Target, a bacterial NAD(+) diphosphatase (possibly one domain of it): MIESSPLRFVPGHVAPENPGPNPRLFAFLGRELLVTSENLLPSVTAIDGLGIEATRTQYLGAWDQQHCYSAELPGDFKPPEGFATKDLRMLFGALEPELHALAGRAVQIVEWDRTHQFCGACGEQTEVSSTDRSRSCPDCAIPMYPRLSPAMIVAVERGDEILLGRSHNFPPGIFSVLAGFVEPGESAEEAVIREVYEETRITVEDVRYFGSQAWPFPNSLMLGFRARYARGSVDTDHDDEMESADFFHVNELPPMFPGKISISQWLLEDFVRRHSPDRDAAEKGREKG

Starting minibinder: SFFIALDFMLADFAYYLNKELREVKENGDDDDERLKELEEMLEYVYDMIDRFFDDDGYDYYRR

The two are predicted to dock like this:
Amino acid sequence: MIESSPLRFVPGHVAPENPGPNPRLFAFLGRELLVTSENLLPSVTAIDGLGIEATRTQYLGAWDQQHCYSAELPGDFKPPEGFATKDLRMLFGALEPELHALAGRAVQIVEWDRTHQFCGACGEQTEVSSTDRSRSCPDCAIPMYPRLSPAMIVAVERGDEILLGRSHNFPPGIFSVLAGFVEPGESAEEAVIREVYEETRITVEDVRYFGSQAWPFPNSLMLGFRARYARGSVDTDHDDEMESADFFHVNELPPMFPGKISISQWLLEDFVRRHSPDRDAAEKGREKG
Amino acid sequence: SFFIALDFMLADFAYYLNKELREVKENGDDDDERLKELEEMLEYVYDMIDRFFDDDGYDYYRR
């Protein structure tokens, strides 16, 4: 998926001496992106007109030769008329997709900068590195990089059925594929096997990589897999978070929210496509008819 | 974790609602009831995000 994208954004960590005529600024109040009331990224000129001094800034790189920066707004900032701050989840479908992805990179760098001002080992103030995207402790010589939290997400298949689960916190009748964080000491494939068993007592085999998605909420790298049912019966009584789980036939899937921007939906759609010959035939018939 | 799945569902729903809102506004549709309905659903999504993921999920564990 990444390999097919043109390289329009070139990441960098050393700001140019001159930002050029049209830099882009992704400004955040906490984790909320400053946008116009129309959900557009405001121009640097518009932001300068607000008279704000950012608490911290970081260079992100260049998009089509426009230099891009992140900024943390002061904690007491209040958006004036014509502006708002919004969680990036609320901007899916509103902000242009490429800008949304870049804003997702930006928010993670802002958070990293804010949360790594002091060394976690000795408490001394850190310094920004000139050689890579890191802050380092001058006393401990420990570099601190932006963190990613690897998480697996998996379509477990048994013939024409897929394993779906729900927690008590889900809206009524809503199910999802299973997901969980990779723990220290295991591979992502091992996490698939572990999480499926922990949540459902199902044993899987043939774990295959599907694809991945950056998920900056707050800093996940989602690693998608398909896996094959090997043995066991679904049992969720041991897990306080899981309300129920079951294998659903491709023709009897529970209702899903509309919208298809998440890897969770990509996995489900991939399963449906591979197991719905009648759906494929109907779609091809409409194209020819 | 179920919080990952809930996060995806809210994001997918926000995507759908924003696309619907843009289409209603671009087509010049004067159906104020539909526009109000979509805005109320977006507010619900925003409230769910605040409820479960404010401070990176910390408040969820304190309820």
């Amino acid at each position: 998926m990444i390999e097919s994208s043109p390289l329009r954004f070139v990441p960098g960590h050393v700001a140019p001496e001159n930002p050029g005529p049209n830099p882009r600024l992704f400004a955040f109040l906490g984790r909320e992106l400053l946008v116009t009331s129309e959900n557009l990224l405001p121009s640097v000129t518009a932001i300068d007109g607000l008279g704000i001094e950012a608490t911290r800034t970081q260079y992100l790189g260049a998009w089509d030769q426009q230099h891009c920066y992140s900024a943390e707004l002061p904690g007491d900032f209040k958006p004036p008329e014509g502006f708002a701050t919004k969680d990036l989840r609320m901007l899916f479908g509103a902000l242009e997709p490429e800008l949304h992805a870049l804003a997702g990179r930006a928010v993670q760098i802002v958070e990293w900068d804010r949360t790594h001002q002091f060394c976690g080992a000795c408490g001394e103030q850190t310094e920004v590195s000139s050689t890579d995207r890191s802050r380092s402790c001058p006393d401990c010589a420990i570099p601190m990089y932006p963190r990613l939290s690897p998480a697996m997400i998996v379509a477990v298949e048994r013939g024409d059925e897929i394993l779906l689960g729900r927690s008590h916190n889900f809206p009524p009748g809503i199910f999802s594929v299973l997901a969980g964080f990779v723990e220290p000491g295991e591979s992502a494939e091992e996490a698939v096997i572990r999480e499926v068993y922990e949540e459902t007592r199902i044993t899987v085999e043939d774990v295959r990589y599907f694809g991945s998605q950056a998920w900056p909420f707050p800093n996940s790298l989602m690693l998608g897999f398909r896996a094959r049912y090997a043995r066991g019966s679904v049992d969720t009584d041991h897990d306080d978070e899981m309300e129920s789980a079951d294998f659903f036939h491709v023709n009897e899937l529970p209702p899903m929210f509309p919208g298809k921007i998440s890897i969770s939906q990509w996995l489900l759609e991939d399963f449906v496509r591979r197991h719905s010959p009648d759906r494929d035939a109907a779609e091809k018939g409409r194209e020819k008819g | 974790s179920f919080f990952i799945a809930l996060d995806f569902m809210l994001a997918d729903f926000a995507y759908y609602l924003n696309k619907e809102l843009r289409e209603v506004k671009e087509n010049g549709d004067d159906d104020d009831e539909r526009l109000k309905e979509l805005e109320e659903m977006l507010e619900y999504v925003y409230d769910m995000i605040d409820r479960f993921f404010d401070d990176d999920g910390y408040d969820y564990y304190r309820r």

Binder positions run from 1 to 63, so every higher number belongs to the target. The binder's first helix sets Phe8 among Ile153, Trp215 and Met222, and runs between two target loops, Phe257 to Ser262 and Phe92 to Ala94. Its N-terminal end lies by Phe170 and Ala179, while the second helix covers Arg89 and Met90. All structures here are predicted, and every binding outcome is inferred from them rather than measured.

## Step 1: D12L, F53Y

Together, D12L and F53Y are expected to hurt badly. In the first helix, Asp12 hydrogen-bonds to the backbone of target Ile261 and Ser262 and to the serine side chain. Leucine rests against Phe257, Ile261 and Gln265 but cannot make those bonds. Tyr53 keeps its Arg89 contact and adds a hydrogen bond, so position 12 is the likelier cause.

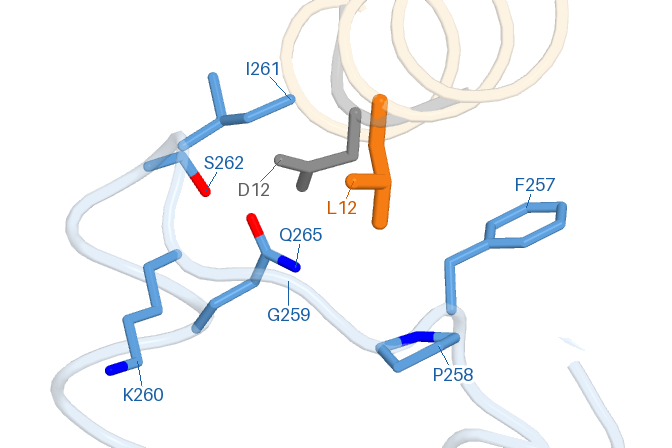
D12L beside target Phe257 to Ser262 and Gln265, with the old side chain gray, the new one orange and target residues blue. The close-ups each come from a single predicted structure, whose polar contacts are dashed; some don't hold up in repeat predictions, and the text doesn't count them.

## Step 2: A11K, D12H, F13A, Y15E

The set A11K, D12H, F13A and Y15E is expected to hurt greatly. The original first-helix residues touch target Phe92, Trp215 and the Phe257 loop. The mutant cannot be placed reliably on the target, so there are no new contacts to apportion blame.

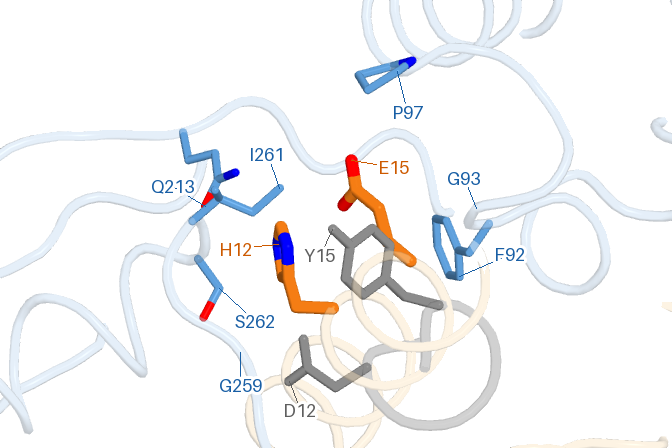
D12H and Y15E with target Phe92, Gly93, Ile261 and Ser262.

## Step 3: A14F, F52H

Pairing A14F with F52H is expected to hurt severely. Ala14 only grazes the target, whereas phenylalanine presses on Arg89 and Met90, and binder Leu42, Val45 and Ile49 all lose Met90. The ring may crowd out the second helix. His52 retains the contact with Asn169.

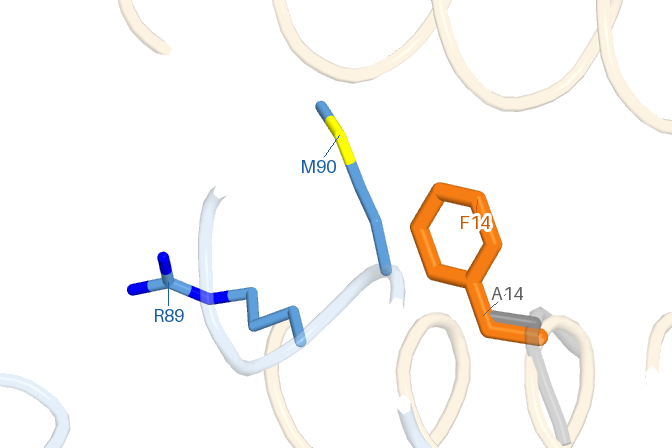
A14F next to target Arg89 and Met90.

## Step 4: F2W, D7E, N18Y, F52I

Little change is expected from F2W, D7E, N18Y and F52I. The binder shifts, and Trp2 reaches target Ser176 to Leu178 and hydrogen-bonds to Glu199. However, Glu7 lacks the salt bridge to Arg89, Tyr18 gives up bonds to the Met90 and Phe92 backbone, and Ile52 leaves Asn169. Gains and losses may cancel. The starting sequence remains the working design.

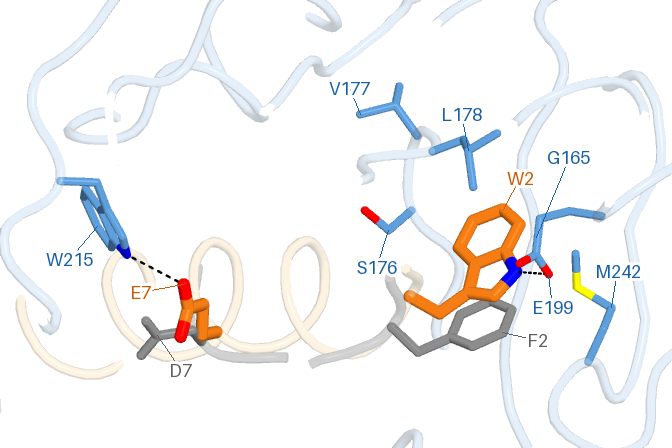
F2W and D7E with target Ser176, Leu178, Glu199 and Trp215.

## Step 5: D7N, D12E

D7N with D12E is expected to help, and both enter the working design. Glu12 keeps the aspartate's hydrogen bonds and adds one to the backbone of target Lys260. Its extra methylene plausibly seats the carboxylate better among the loop's amide groups. Asn7 trades the Arg89 salt bridge and Trp215 bond for hydrogen bonds to Arg89 and the Phe217 backbone. Neither mutation is tested alone, so they share the credit.

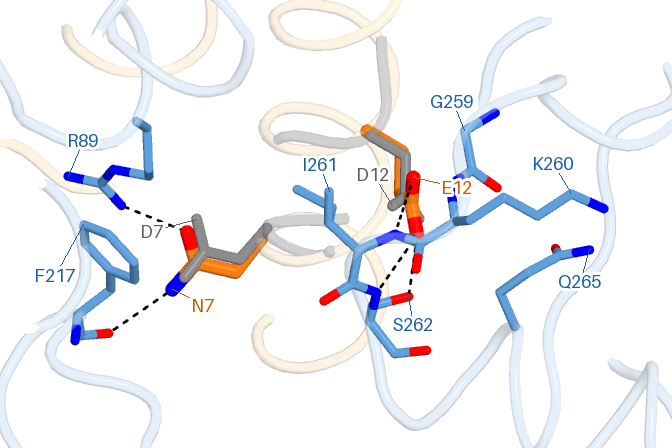
D12E and D7N with target Arg89, Phe217 and Gly259 to Ser262.

## Step 6: I4L, F13Y, R22F, Y46N

The combination of I4L, F13Y, R22F and Y46N is expected to be neutral and is not kept. Leu4 adds target Met222 to its contacts, while Phe22 loses the arginine's bond to the Gly93 backbone. Tyr13 and Asn46 still touch Phe257 and Met90, respectively, suggesting some tolerance at both positions.

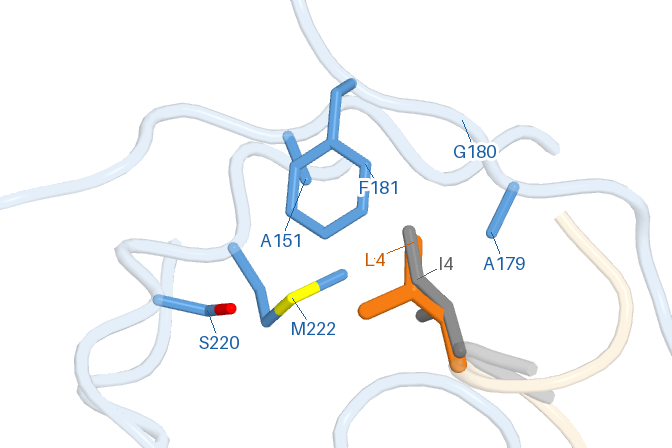
I4L near target Ala179, Gly180, Phe181 and Met222.

## Step 7: A5I, E12R, Y15F, V45E

Introducing A5I, E12R, Y15F and V45E is expected to hurt a great deal. Ile5 gains contacts, and positions 15 and 45 keep theirs. Arg12 touches target Ile261 and Gln265 but loses every hydrogen bond to the loop. That is the probable cost, since arginine's side chain cannot accept bonds from backbone amides.

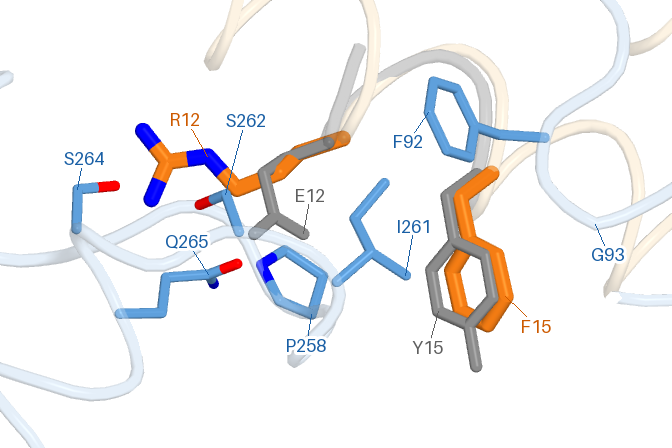
E12R and Y15F with target Phe92, Gly93, Ile261 and Gln265.

## Step 8: N7D, A11E, F13M, R63K

N7D, A11E, F13M and R63K are expected to hurt substantially. Asp7 and Glu11 both form salt bridges with target Arg89, but position 7 loses its Phe217 bond and binder Asn18 loses its Met90 bond. Glu11 also puts a charge against Phe92 and Trp215, where shedding water may cost more than the salt bridge repays. Met13 stays on Phe257, and position 63 stays clear of the target.

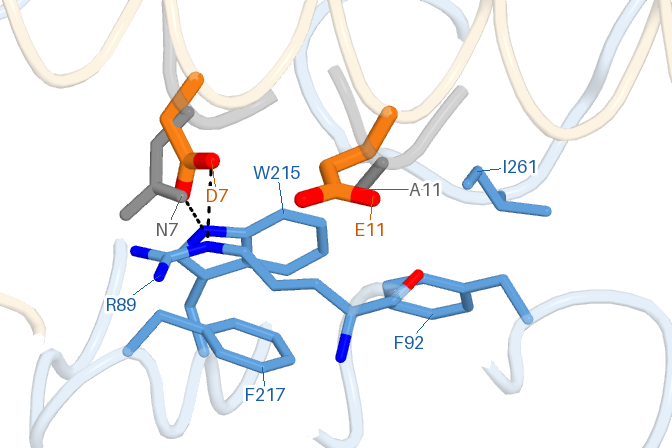
A11E and N7D among target Arg89, Phe92, Trp215 and Phe217.

## Step 9: M9V, M48S

No real difference is expected with M9V and M48S, and neither is kept. Valine holds the methionine's hydrophobic contacts with target Phe170 and Ile174 and exchanges Phe257 for Pro171, apparently an even trade. Position 48, in the second helix, has no consistent target contact either way.

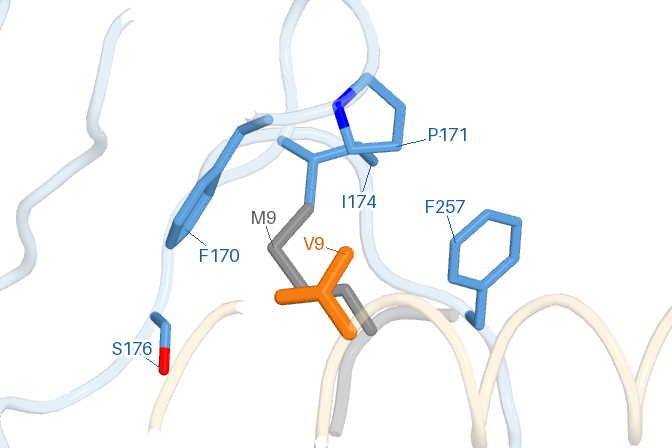
M9V with target Phe170, Pro171, Ile174 and Phe257.

## Step 10: E12T, A14I

E12T plus A14I is expected to hurt heavily. Short, neutral Thr12 bonds to target Gln265 instead of the Lys260 to Ser262 backbone. Ile14 leans on Arg89 and Met90 while binder Val45 loses Met90, echoing step 3. Either mutation could be responsible.

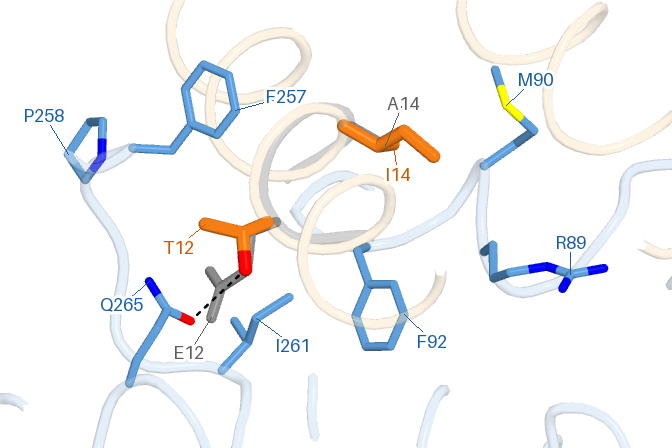
E12T and A14I with target Arg89, Met90, Phe257 and Gln265.

## Step 11: E12D, Y15T, Y61H, R62L

As a group, E12D, Y15T, Y61H and R62L are expected to hurt. Asp12 loses the bond to target Lys260, the smaller Thr15 loses Phe92 and Gly259, and the binder shifts. Tail positions 61 and 62 make no lasting contact before or after, which points toward the two shortened helix side chains.

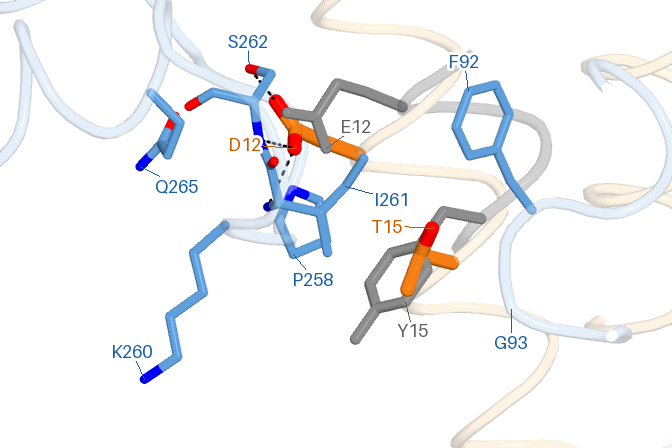
E12D and Y15T with target Phe92, Gly93 and Lys260 to Ser262.

## Step 12: K19R, R62N

K19R and R62N are expected to leave binding much as it is, and are set aside. Lys19 only brushes target Gly93, and arginine finds no stable partner. Position 62 remains off the interface, so little is gained or lost.

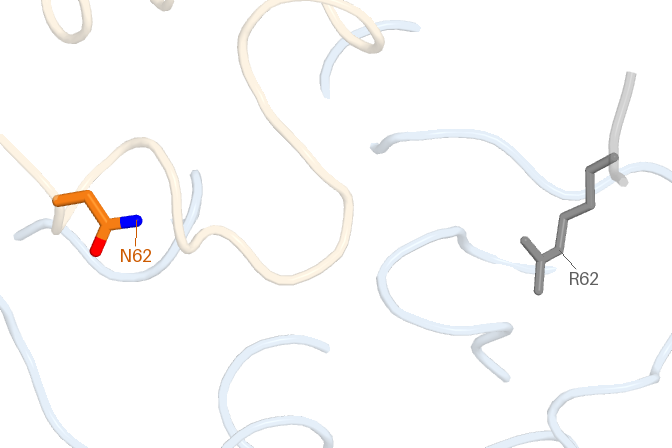
R62N, with the old binder overlaid on the new pose and no target residue close enough to draw.

## Step 13: A11S, Y16F

The expected effect of A11S and Y16F is negligible, so the working design stands. Serine drops the Arg89 contact but still fits against target Phe92 and Trp215. Phe16 meets Pro258 as tyrosine does, suggesting that the hydroxyl is dispensable.

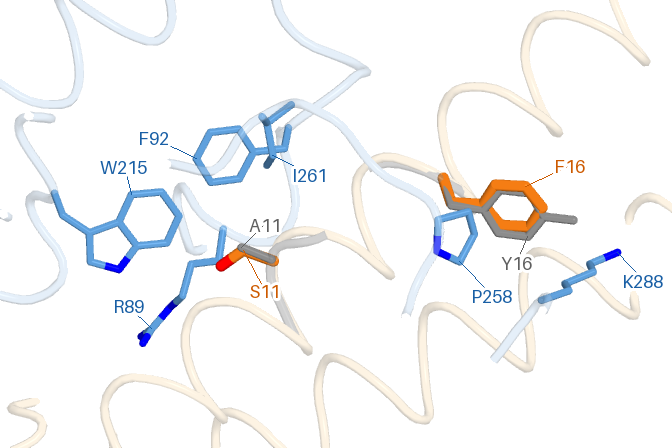
A11S and Y16F with target Arg89, Phe92, Trp215 and Pro258.

## Step 14: F2W, I4L, E12K, Y16V

Combining F2W, I4L, E12K and Y16V is expected to hurt. Trp2, Leu4 and Val16 each add contacts, but Lys12 replaces the glutamate's loop network with a bond to target Gln265. F2W and I4L both appear in neutral steps, making the charge reversal the leading suspect.

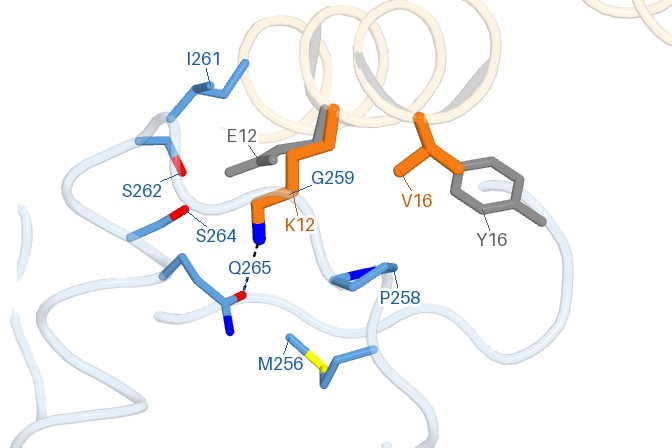
E12K and Y16V near target Pro258, Ile261, Ser262 and Gln265.

## Step 15: L6F, F52Q, Y58K, R62S

The mutations L6F, F52Q, Y58K and R62S are expected to hurt. Gln52 goes from grazing target Asn169 to bonding with Arg89, while binder Asn7 loses its Phe217 bond, possibly through a local rearrangement. Positions 6, 58 and 62 have little or no target contact in either form, so the contacts offer only a partial explanation.

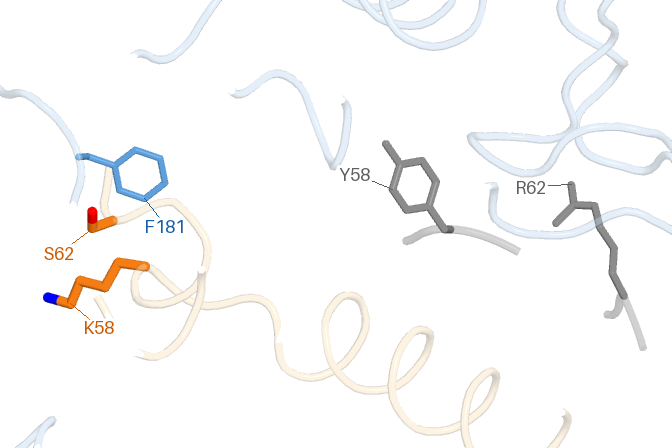
R62S and Y58K with target Phe181, the old binder overlaid on the new pose.

## Step 16: A5P, F8M, K19R, Y46D

Taken together, A5P, F8M, K19R and Y46D are expected to help, and all join the working design. Pro5, near the helix start where proline is more easily tolerated, adds target Ser176 to its Phe170 contact. Binder Ser1 gains backbone bonds to Glu195 and Glu199. Flexible Met8 occupies the phenylalanine's hydrophobic pocket, and Asp46 stays on Met90. Better seating of the N-terminus may outweigh the approach of Arg19 to the like-charged Lys260, though no mutation is isolated.

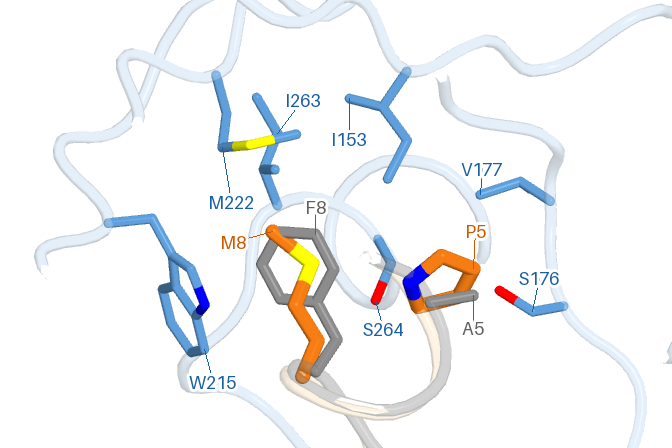
F8M and A5P with target Ile153, Ser176, Trp215 and Met222.

## Step 17: F2L, A14L, L42V, D56N

Applying F2L, A14L, L42V and D56N is expected to hurt. Leu2 loses the ring's contacts with target Gly165, Arg166, Phe170 and Leu178. Leu14 adds bulk against Arg89 and Met90, while the shorter Val42 scarcely reaches Met90. Position 56 stays peripheral, so poorer packing at the other sites is the likelier cause.

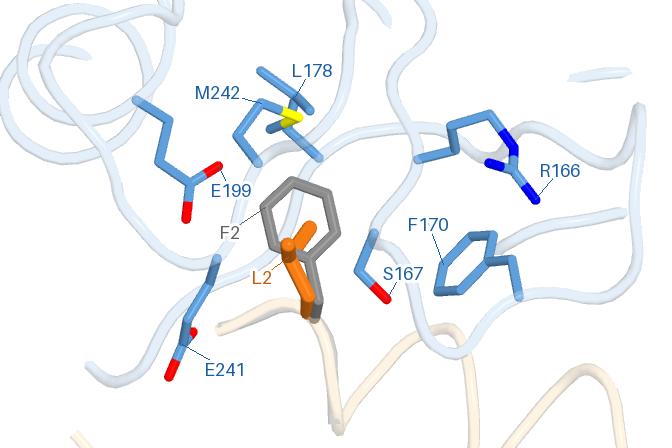
F2L with target Arg166, Ser167, Phe170, Leu178 and Met242.

## Final design

The best design is that of step 16. It carries A5P, D7N, F8M, D12E, K19R and Y46D, has a confidently modelled interface, and is predicted to bind better than the start.

Final sequence: SFFIPLNMMLAEFAYYLNRELREVKENGDDDDERLKELEEMLEYVDDMIDRFFDDDGYDYYRR

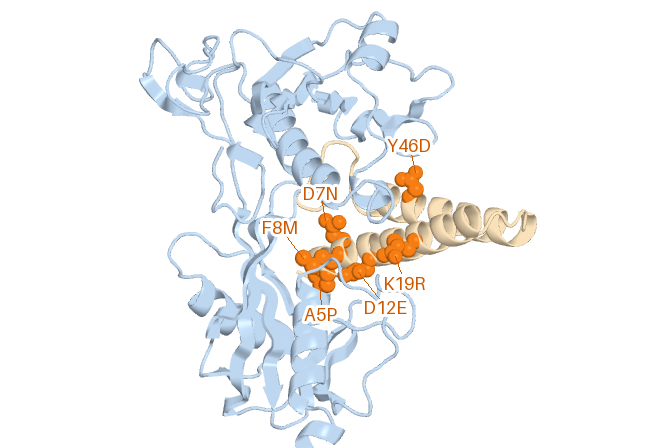
The final complex, with the target pale blue, the binder pale orange and side chains that differ from the start as orange spheres.

## What this target wants

The predictions favor a first helix anchored by glutamate at binder position 12, accepting hydrogen bonds from the target's Lys260 to Ser262 backbone. Aspartate makes part of that network. Every variant with leucine, histidine, threonine, arginine or lysine there fares worse, though always alongside other mutations.

Along the same helix, the favored pattern is an aromatic ring at 2, hydrophobic side chains at 4, 8 and 9, a small neutral residue at 11 and a ring at 15 against Phe92. The best model also has proline at 5, and asparagines at 7 and 18 bonding to the target backbone. From the second helix, Leu42, Val45 and Ile49 cover Met90.

The predictions argue against charge at 11, even with a salt bridge on offer, and against bulk at 14, where alanine appears to leave room for both helices to meet Met90.